A nanobody against a bacterial DUF779 domain-containing protein

How does a binder hold a helix whose surface mixes small side chains with long, charged ones? Alanines offer little to grip, while aspartate and arginine are costly to pull out of water unless they find polar partners. That is the problem posed by this site on a bacterial DUF779 domain-containing protein.

The target sequence is: MTTVHITARAADAVTRVRAARAGALTFTIDGGCCEGTAPHLFEDAVLAGGAERIGDVAGVPVYLQPAMAAPYRAATVTIDVVDDPTSDAMSLETEYGLRFVLREGRVESS

The starting nanobody is: EVQLVESGGGVVQPGGSLRLSCVASRITLGISAVAWYRQTPGNQRDWLATILRSGTTYYADSVKGRFTVSRDNAKNTVYLQMNSLRPEDTALYYCRDSDYKYWGQGTLVTVSS

The predicted pose of the binder on its target:
Amino acid sequence: MTTVHITARAADAVTRVRAARAGALTFTIDGGCCEGTAPHLFEDAVLAGGAERIGDVAGVPVYLQPAMAAPYRAATVTIDVVDDPTSDAMSLETEYGLRFVLREGRVESS
Amino acid sequence: EVQLVESGGGVVQPGGSLRLSCVASRITLGISAVAWYRQTPGNQRDWLATILRSGTTYYADSVKGRFTVSRDNAKNTVYLQMNSLRPEDTALYYCRDSDYKYWGQGTLVTVSS
């Protein structure tokens, strides 16, 4: 089982996105082989078959794509956010100069 | 230096109720989307609830059914009504609007038998 948490600063970013959006928000954890694994925040996403809901953070359901099941088996992960004004990720926080990132384990409070 | 100011904390017995308030430090400043958090010593701030300008609300499972967030736009204030309080609700409570740069001082809620 994968357990998911969120930092206060990432939850704040979710609130900022919610203030600008009317649709249902979802996090999807999907990625390539390298640094591509990241949570992406989408509005009204259409999920691929086999995506597993691993929890909710800041009122947003979090889905793990099937290809990610083995790397995160029995893991604890935390959704965090960093400043990244050059990000071109297809994720809603990008317009605010932010980028959601995935951390292993629980993140200590700042 | 503008921030939201939390108030209304105090000491209450288990099963009791408190209402927290959240207002901008300057009365002429607006608030938009506000979220409540709480923090215990040695732990991270945990998200509890959010209210949008429209009045739409979201709650963490741990407080759903016991806590209610509301807003009074005429007073530019957001409230957190906490009912059926438990010892594990003891924490420093913060409100946050992402348009404001800084966290406030928080308001302490102590639930003790």

Numbering runs sequentially along each chain and follows no antibody scheme. Every structure and outcome here is predicted, with no affinity measurements behind it.

At the outset, the nanobody's framework residues Tyr37, Trp47 and Trp103 cover the target's Ala8 and Ala11, with Trp47 also reaching its loop at Ala58 and Gly59. The CDR2 and CDR3 loops meet the helix's charged residues. Each candidate makes one swap in the template, the best design so far.

1. What happens when CDR3 receives the swap Ser98Asn? It is expected to hurt badly. The serine rests against the target's Arg16, but with asparagine the nanobody finds no reliable placement. The amide is still polar, so its extra bulk may be the difficulty.

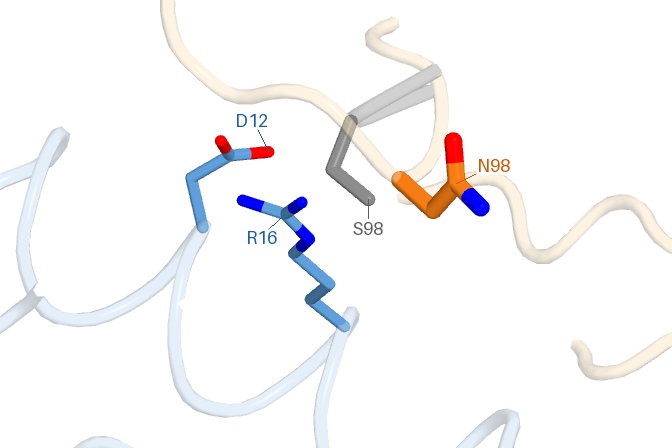
Ser98Asn is overlaid on the template's pose near the target's Asp12 and Arg16, with the old side chain gray, the new one orange and target residues blue. Throughout, dashed lines are the polar contacts of just the one model drawn; the text goes by what most predictions agree on, which may be fewer bonds.

2. How about the neighboring position, with Asp97Tyr? The predicted effect is strongly negative. The aspartate has no lasting contact with the target, yet replacing it leaves the binding mode uncertain. Contacts cannot explain this; perhaps Asp97 helps shape CDR3.

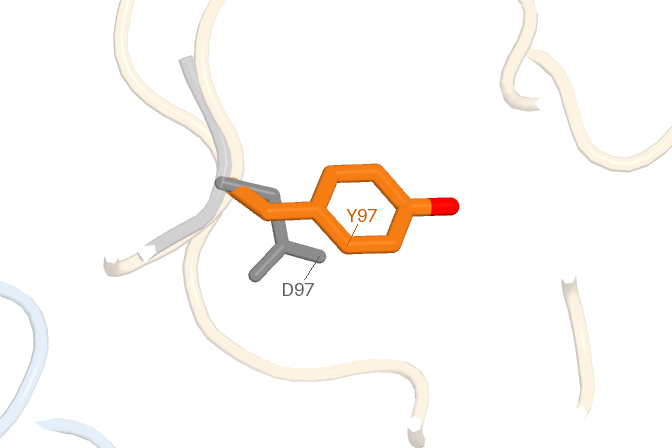
Asp97Tyr is overlaid on the template's pose, with no target residue near enough to draw.

3. What does a larger hydrophobic group do in CDR2, as in Leu52Trp? This is computed to be highly unfavorable. Leucine lies against the target's Arg18, whose side chain has a nonpolar stem. No convincing complex emerges with tryptophan, whose rigid rings may crowd the helix.

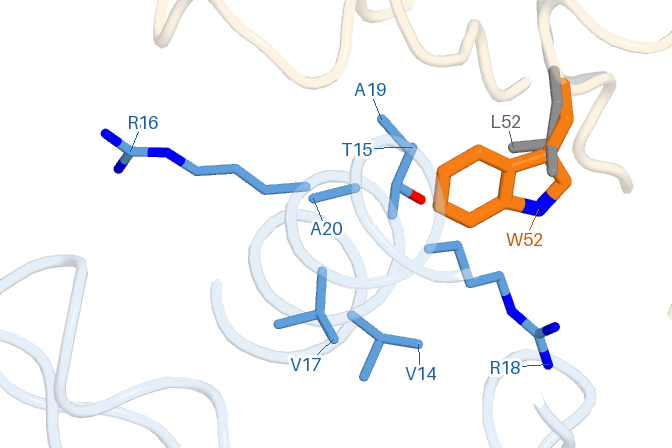
Leu52Trp is overlaid on the template's pose beside target residues Val14 through Ala20.

4. What follows from reversing a charge in CDR3 with Arg96Glu? The swap is expected to hurt severely. Arg96 touches the target's Asp12 and forms a salt bridge with it, whereas the glutamate candidate has no dependable pose. Two carboxylates facing each other would probably repel.

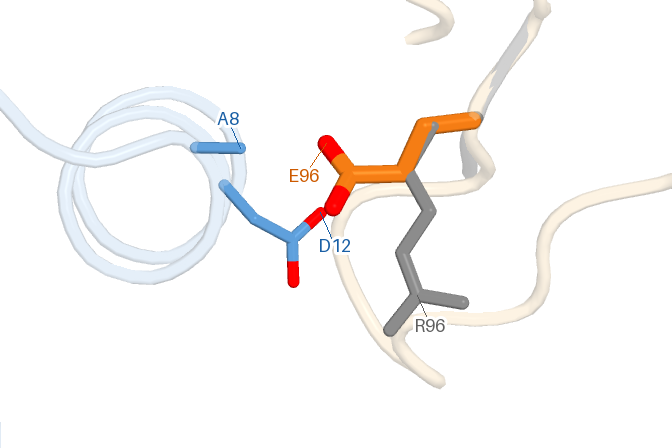
Arg96Glu is overlaid on the template's pose near the target's Ala8 and Asp12.

5. How does a polar side chain of similar size fare, with Leu52Gln? Its predicted effect is sharply negative. Glutamine could in principle accept a hydrogen bond from the target's Arg18, but leucine's contact gives way to an unresolved arrangement. This suggests that nonpolar surface matters here.

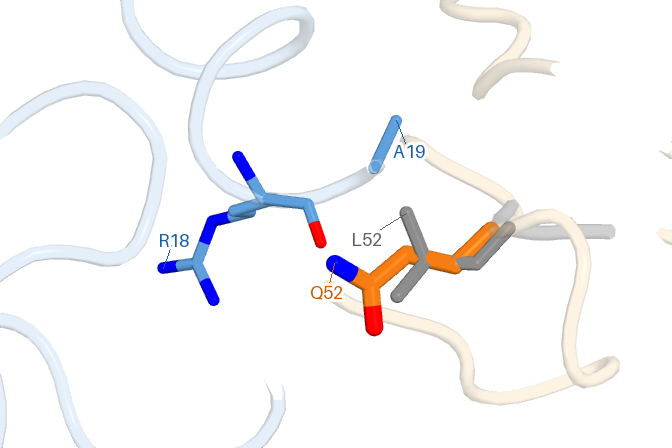
Leu52Gln is overlaid on the template's pose near the target's Arg18 and Ala19.

6. What would Ser98Arg do? It is computed to be very unfavorable. Where serine sits against the target's Arg16, the candidate offers a much longer side chain of the same charge as that arginine. Crowding, perhaps compounded by repulsion, could explain why it cannot be placed with confidence.

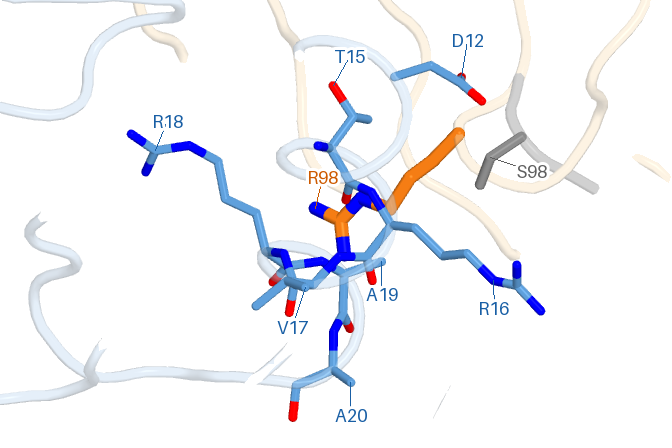
Ser98Arg is overlaid on the template's pose beside the target's Asp12 and Thr15 through Ala20.

7. And if a side chain is trimmed, as in Leu52Ala? This is expected to hurt a great deal, and the docking becomes uncertain. A methyl group probably cannot cover the target's Arg18 as leucine does. Together, the swaps here suggest that both size and nonpolar character count.

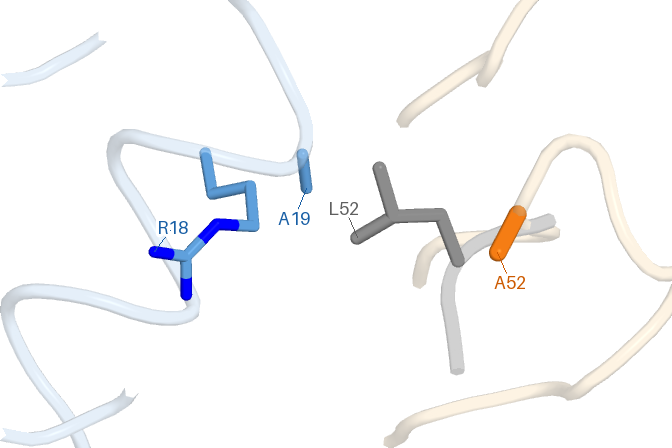
Leu52Ala is shown with the target's Arg18 and Ala19.

8. Where does Ser98Gln lead? The predicted effect is heavily negative. Serine's contact with the target's Arg16 is replaced by no trustworthy interface. Glutamine is neutral, so charge repulsion is not needed to upset this position, and length is the likelier cause.

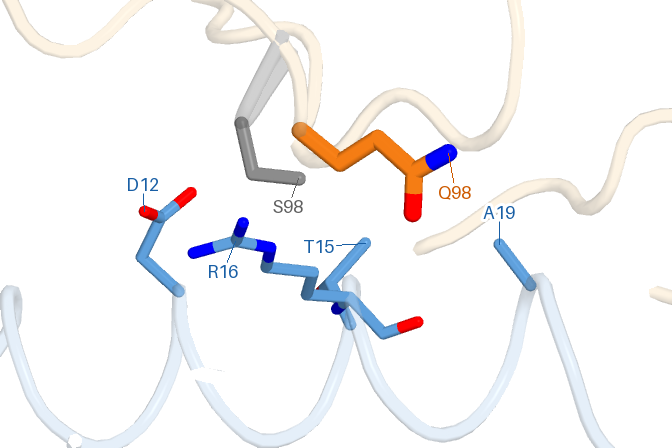
Ser98Gln is overlaid on the template's pose near the target's Asp12, Thr15, Arg16 and Ala19.

9. What about an aromatic ring there, with Ser98Tyr? The swap is computed to be strongly unfavorable. Tyrosine often stacks against arginine, but this candidate yields no settled pose. The space serine occupies beside the target's Arg16 seems too tight for a ring.

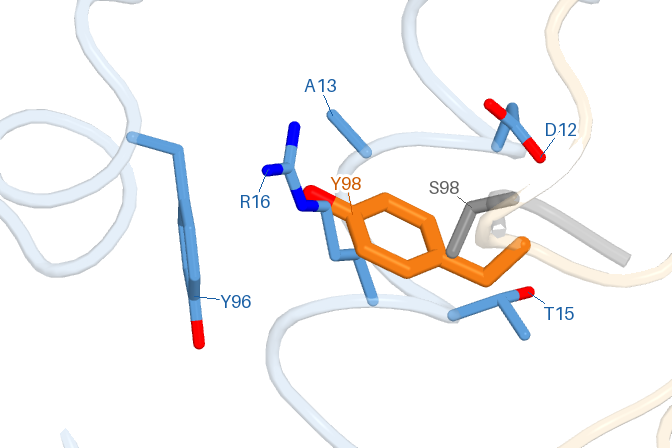
Ser98Tyr is overlaid on the template's pose near the target's Asp12, Thr15, Arg16 and Tyr96.

10. How does Arg96His compare with the template? It is expected to hurt considerably. Histidine is shorter than arginine and mostly uncharged at neutral pH, so it probably cannot sustain the salt bridge to the target's Asp12. No clear binding mode remains.

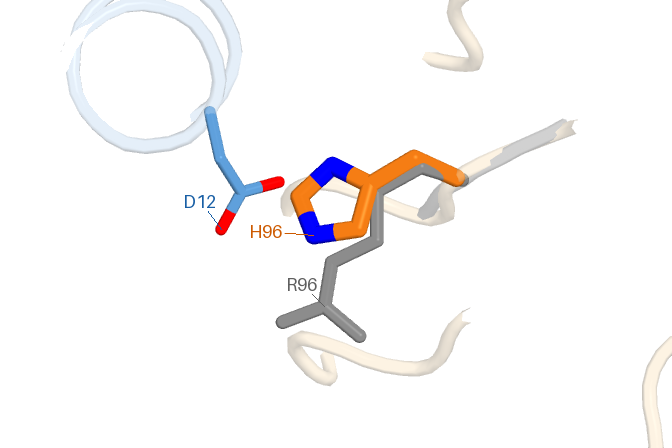
Arg96His is overlaid on the template's pose near the target's Asp12.

11. What comes of Arg96Lys? The predicted effect is strongly positive, and this candidate becomes the template. Lysine keeps both the packing and the salt bridge with the target's Asp12, while the binder's Ser98 gains a contact with the target's Thr15. The slimmer charged tip may let CDR3 settle closer to the helix.

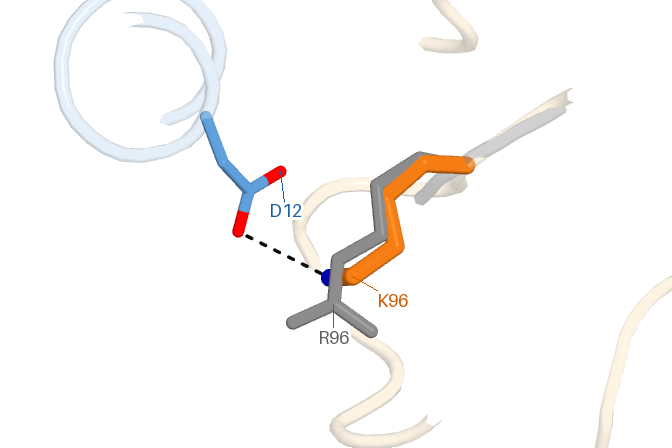
Arg96Lys is shown with the target's Asp12.

12. With Lys96 in place, what does Ser98Ala do? It is computed to be favorable, so the template now carries both swaps. Alanine touches the target's Thr15 and Arg16 just as serine does, so the contacts alone do not explain the gain. Plausibly, a methyl group suits this close space better than a hydroxyl that must give up water.

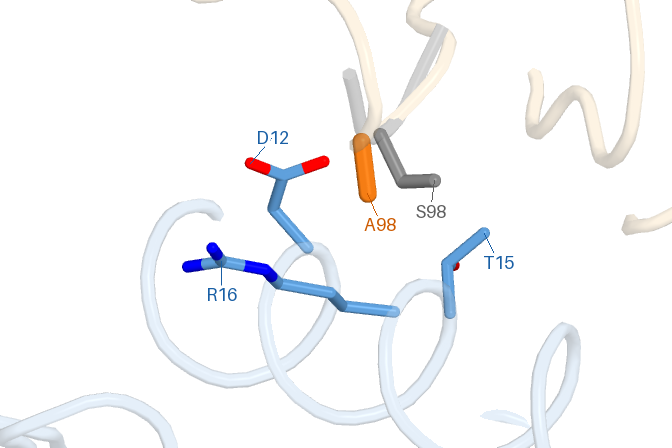
Ser98Ala is shown with the target's Asp12, Thr15 and Arg16.

13. What is the effect of removing a hydroxyl in CDR2 with Tyr58Phe? It is expected to hurt greatly. The binder's tyrosine hydrogen-bonds to the target's Arg18 and leans on both that residue and Gly59. Phenylalanine keeps the ring but gives no assured pose, which points to the hydrogen bond as an anchor.

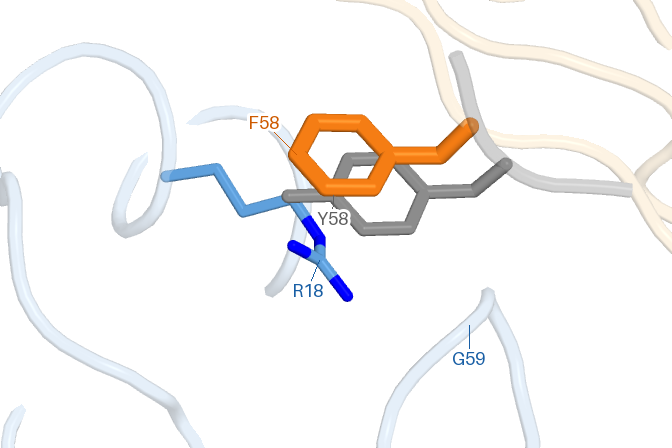
Tyr58Phe is shown with the target's Arg18 and Gly59.

14. How does the template respond to Lys96Tyr? The predicted effect is deeply negative, and the complex is left poorly defined. Tyrosine can donate a hydrogen bond, but it cannot reproduce lysine's salt bridge with the target's Asp12. The position appears to need a positive charge on a flexible arm.

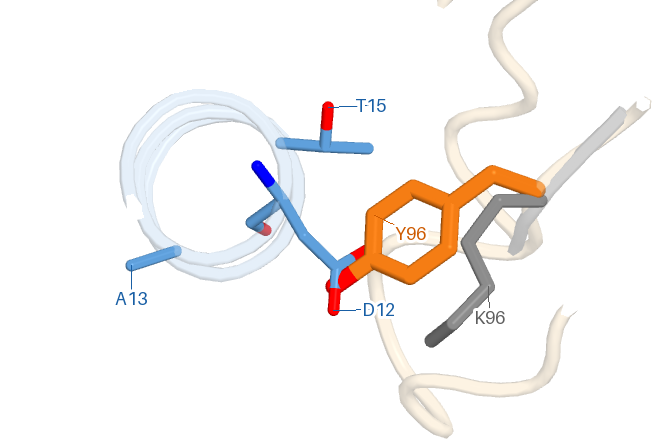
Lys96Tyr is overlaid on the template's pose near the target's Asp12, Ala13 and Thr15.

15. What does Ala98Tyr do now that lysine sits nearby? It is computed to be very unfavorable. Alanine's fit against the target's Thr15 and Arg16 gives way to an uncertain placement. Tyrosine thus fares poorly with either arginine or lysine at binder position 96, consistent with a lack of room.

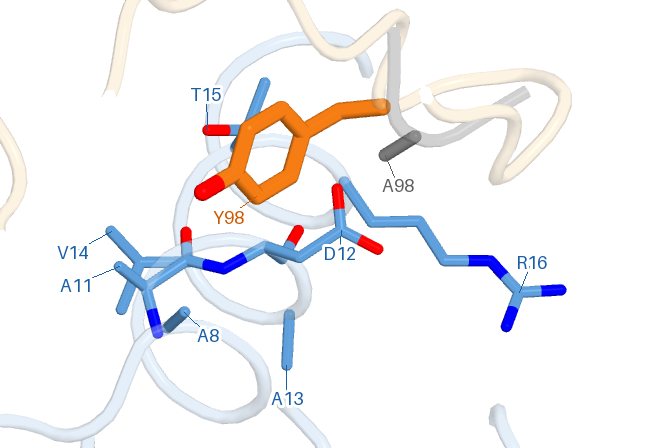
Ala98Tyr is overlaid on the template's pose beside the target's Ala8 and Ala11 through Arg16.

16. And a negative charge at that position, with Ala98Glu? This is expected to hurt markedly. Glutamate might pair with the target's Arg16, which alanine touches along with Thr15, but no credible pose appears. Size probably outweighs that attraction, and the target's nearby Asp12 may add repulsion.

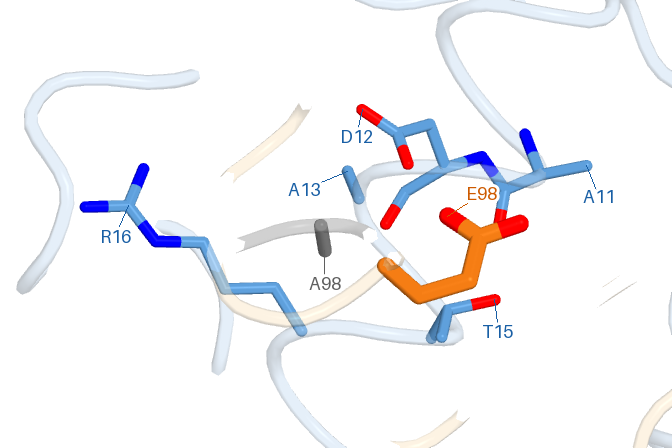
Ala98Glu is overlaid on the template's pose near the target's Asp12, Thr15 and Arg16.

17. Turning to CDR1, what does Ala33Leu bring? Its predicted effect is large and negative. Alanine only grazes the target's Thr15 and Ala19, and with leucine the nanobody's position becomes doubtful. A faint contact need not mean there is an empty pocket to fill.

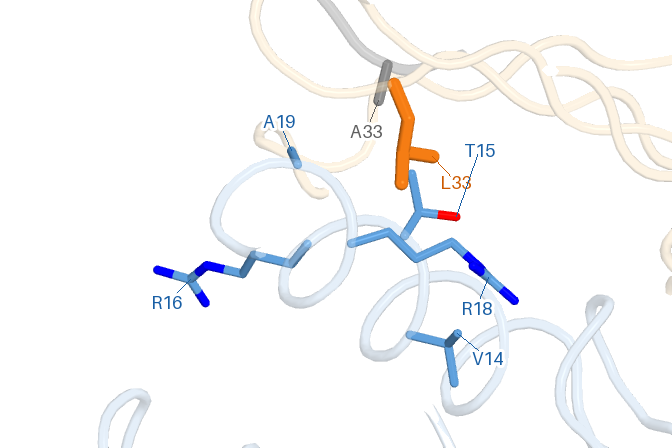
Ala33Leu is overlaid on the template's pose near the target's Thr15, Arg18 and Ala19.

18. What happens when CDR2 loses a methyl group through Thr50Ser? The swap is computed to be highly unfavorable. Threonine just brushes the target's Thr15, and serine keeps no regular contact. The pose moves, and the binder's Tyr58 loses its hydrogen bond to the target's Arg18, so the methyl may help align this face of the nanobody.

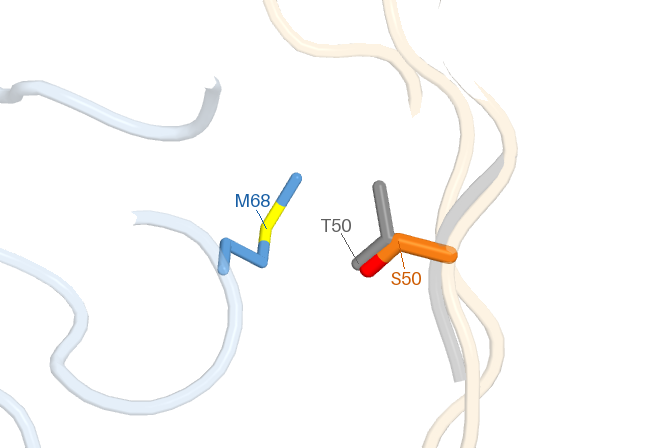
Thr50Ser is shown near the target's Met68, with the template overlaid on the new pose.

19. What does a polar ring do in CDR1, with Ala33His? It is expected to hurt substantially. Alanine's light touch on the target's Thr15 and Ala19 is replaced by no reliable arrangement. Histidine and leucine differ chemically but both exceed alanine in size, which suggests crowding.

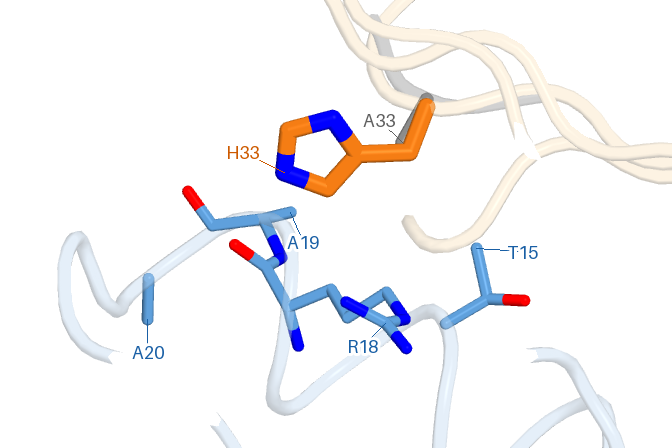
Ala33His is overlaid on the template's pose near the target's Thr15, Arg18, Ala19 and Ala20.

The best design carries Arg96Lys and Ser98Ala. It is predicted to bind far better than the starting nanobody, although its modelled interface is only moderately certain.

Its sequence is: EVQLVESGGGVVQPGGSLRLSCVASRITLGISAVAWYRQTPGNQRDWLATILRSGTTYYADSVKGRFTVSRDNAKNTVYLQMNSLRPEDTALYYCKDADYKYWGQGTLVTVSS

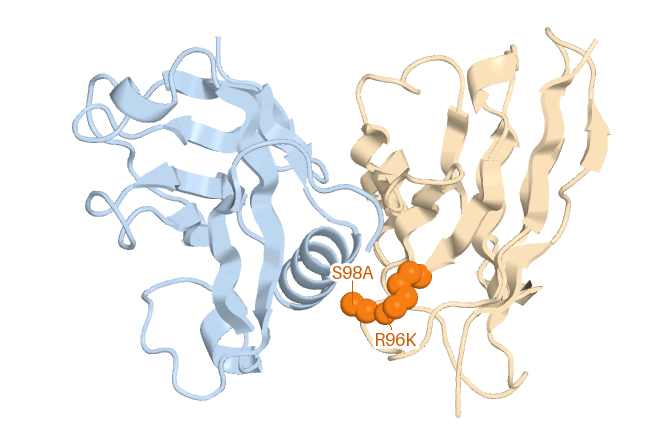
The final complex is shown with the target pale blue, the binder pale orange and the changed side chains as orange spheres.

So what does this target want? The predictions favor a flexible positive charge opposite its Asp12, with lysine preferred to arginine at binder position 96. Along its Thr15, Arg16 and Ala19 they favor small side chains, namely alanine at binder positions 98 and 33. Its Arg18 is best served by the binder's Leu52 for nonpolar cover and Tyr58 for a hydrogen bond.

The framework supplies the rest of the modelled interface, though no swap tests these residues. Tyr37, Arg45 and Trp103 meet the target's Ala8, and Trp47 covers its Ala58 and Gly59. Tyr37 also touches the target's Ala11 and hydrogen-bonds to its Asp12 backbone, Gln44 bonds to its Ile6 backbone, and Asp46 pairs with its Arg106.

The predictions argue against adding bulk at binder positions 33 and 98, giving up the positive charge at 96, changing the size or polarity of Leu52, or removing the hydroxyl of Tyr58. They also favor keeping the binder's Thr50 and Asp97, which seem to matter despite having little or no contact with the target.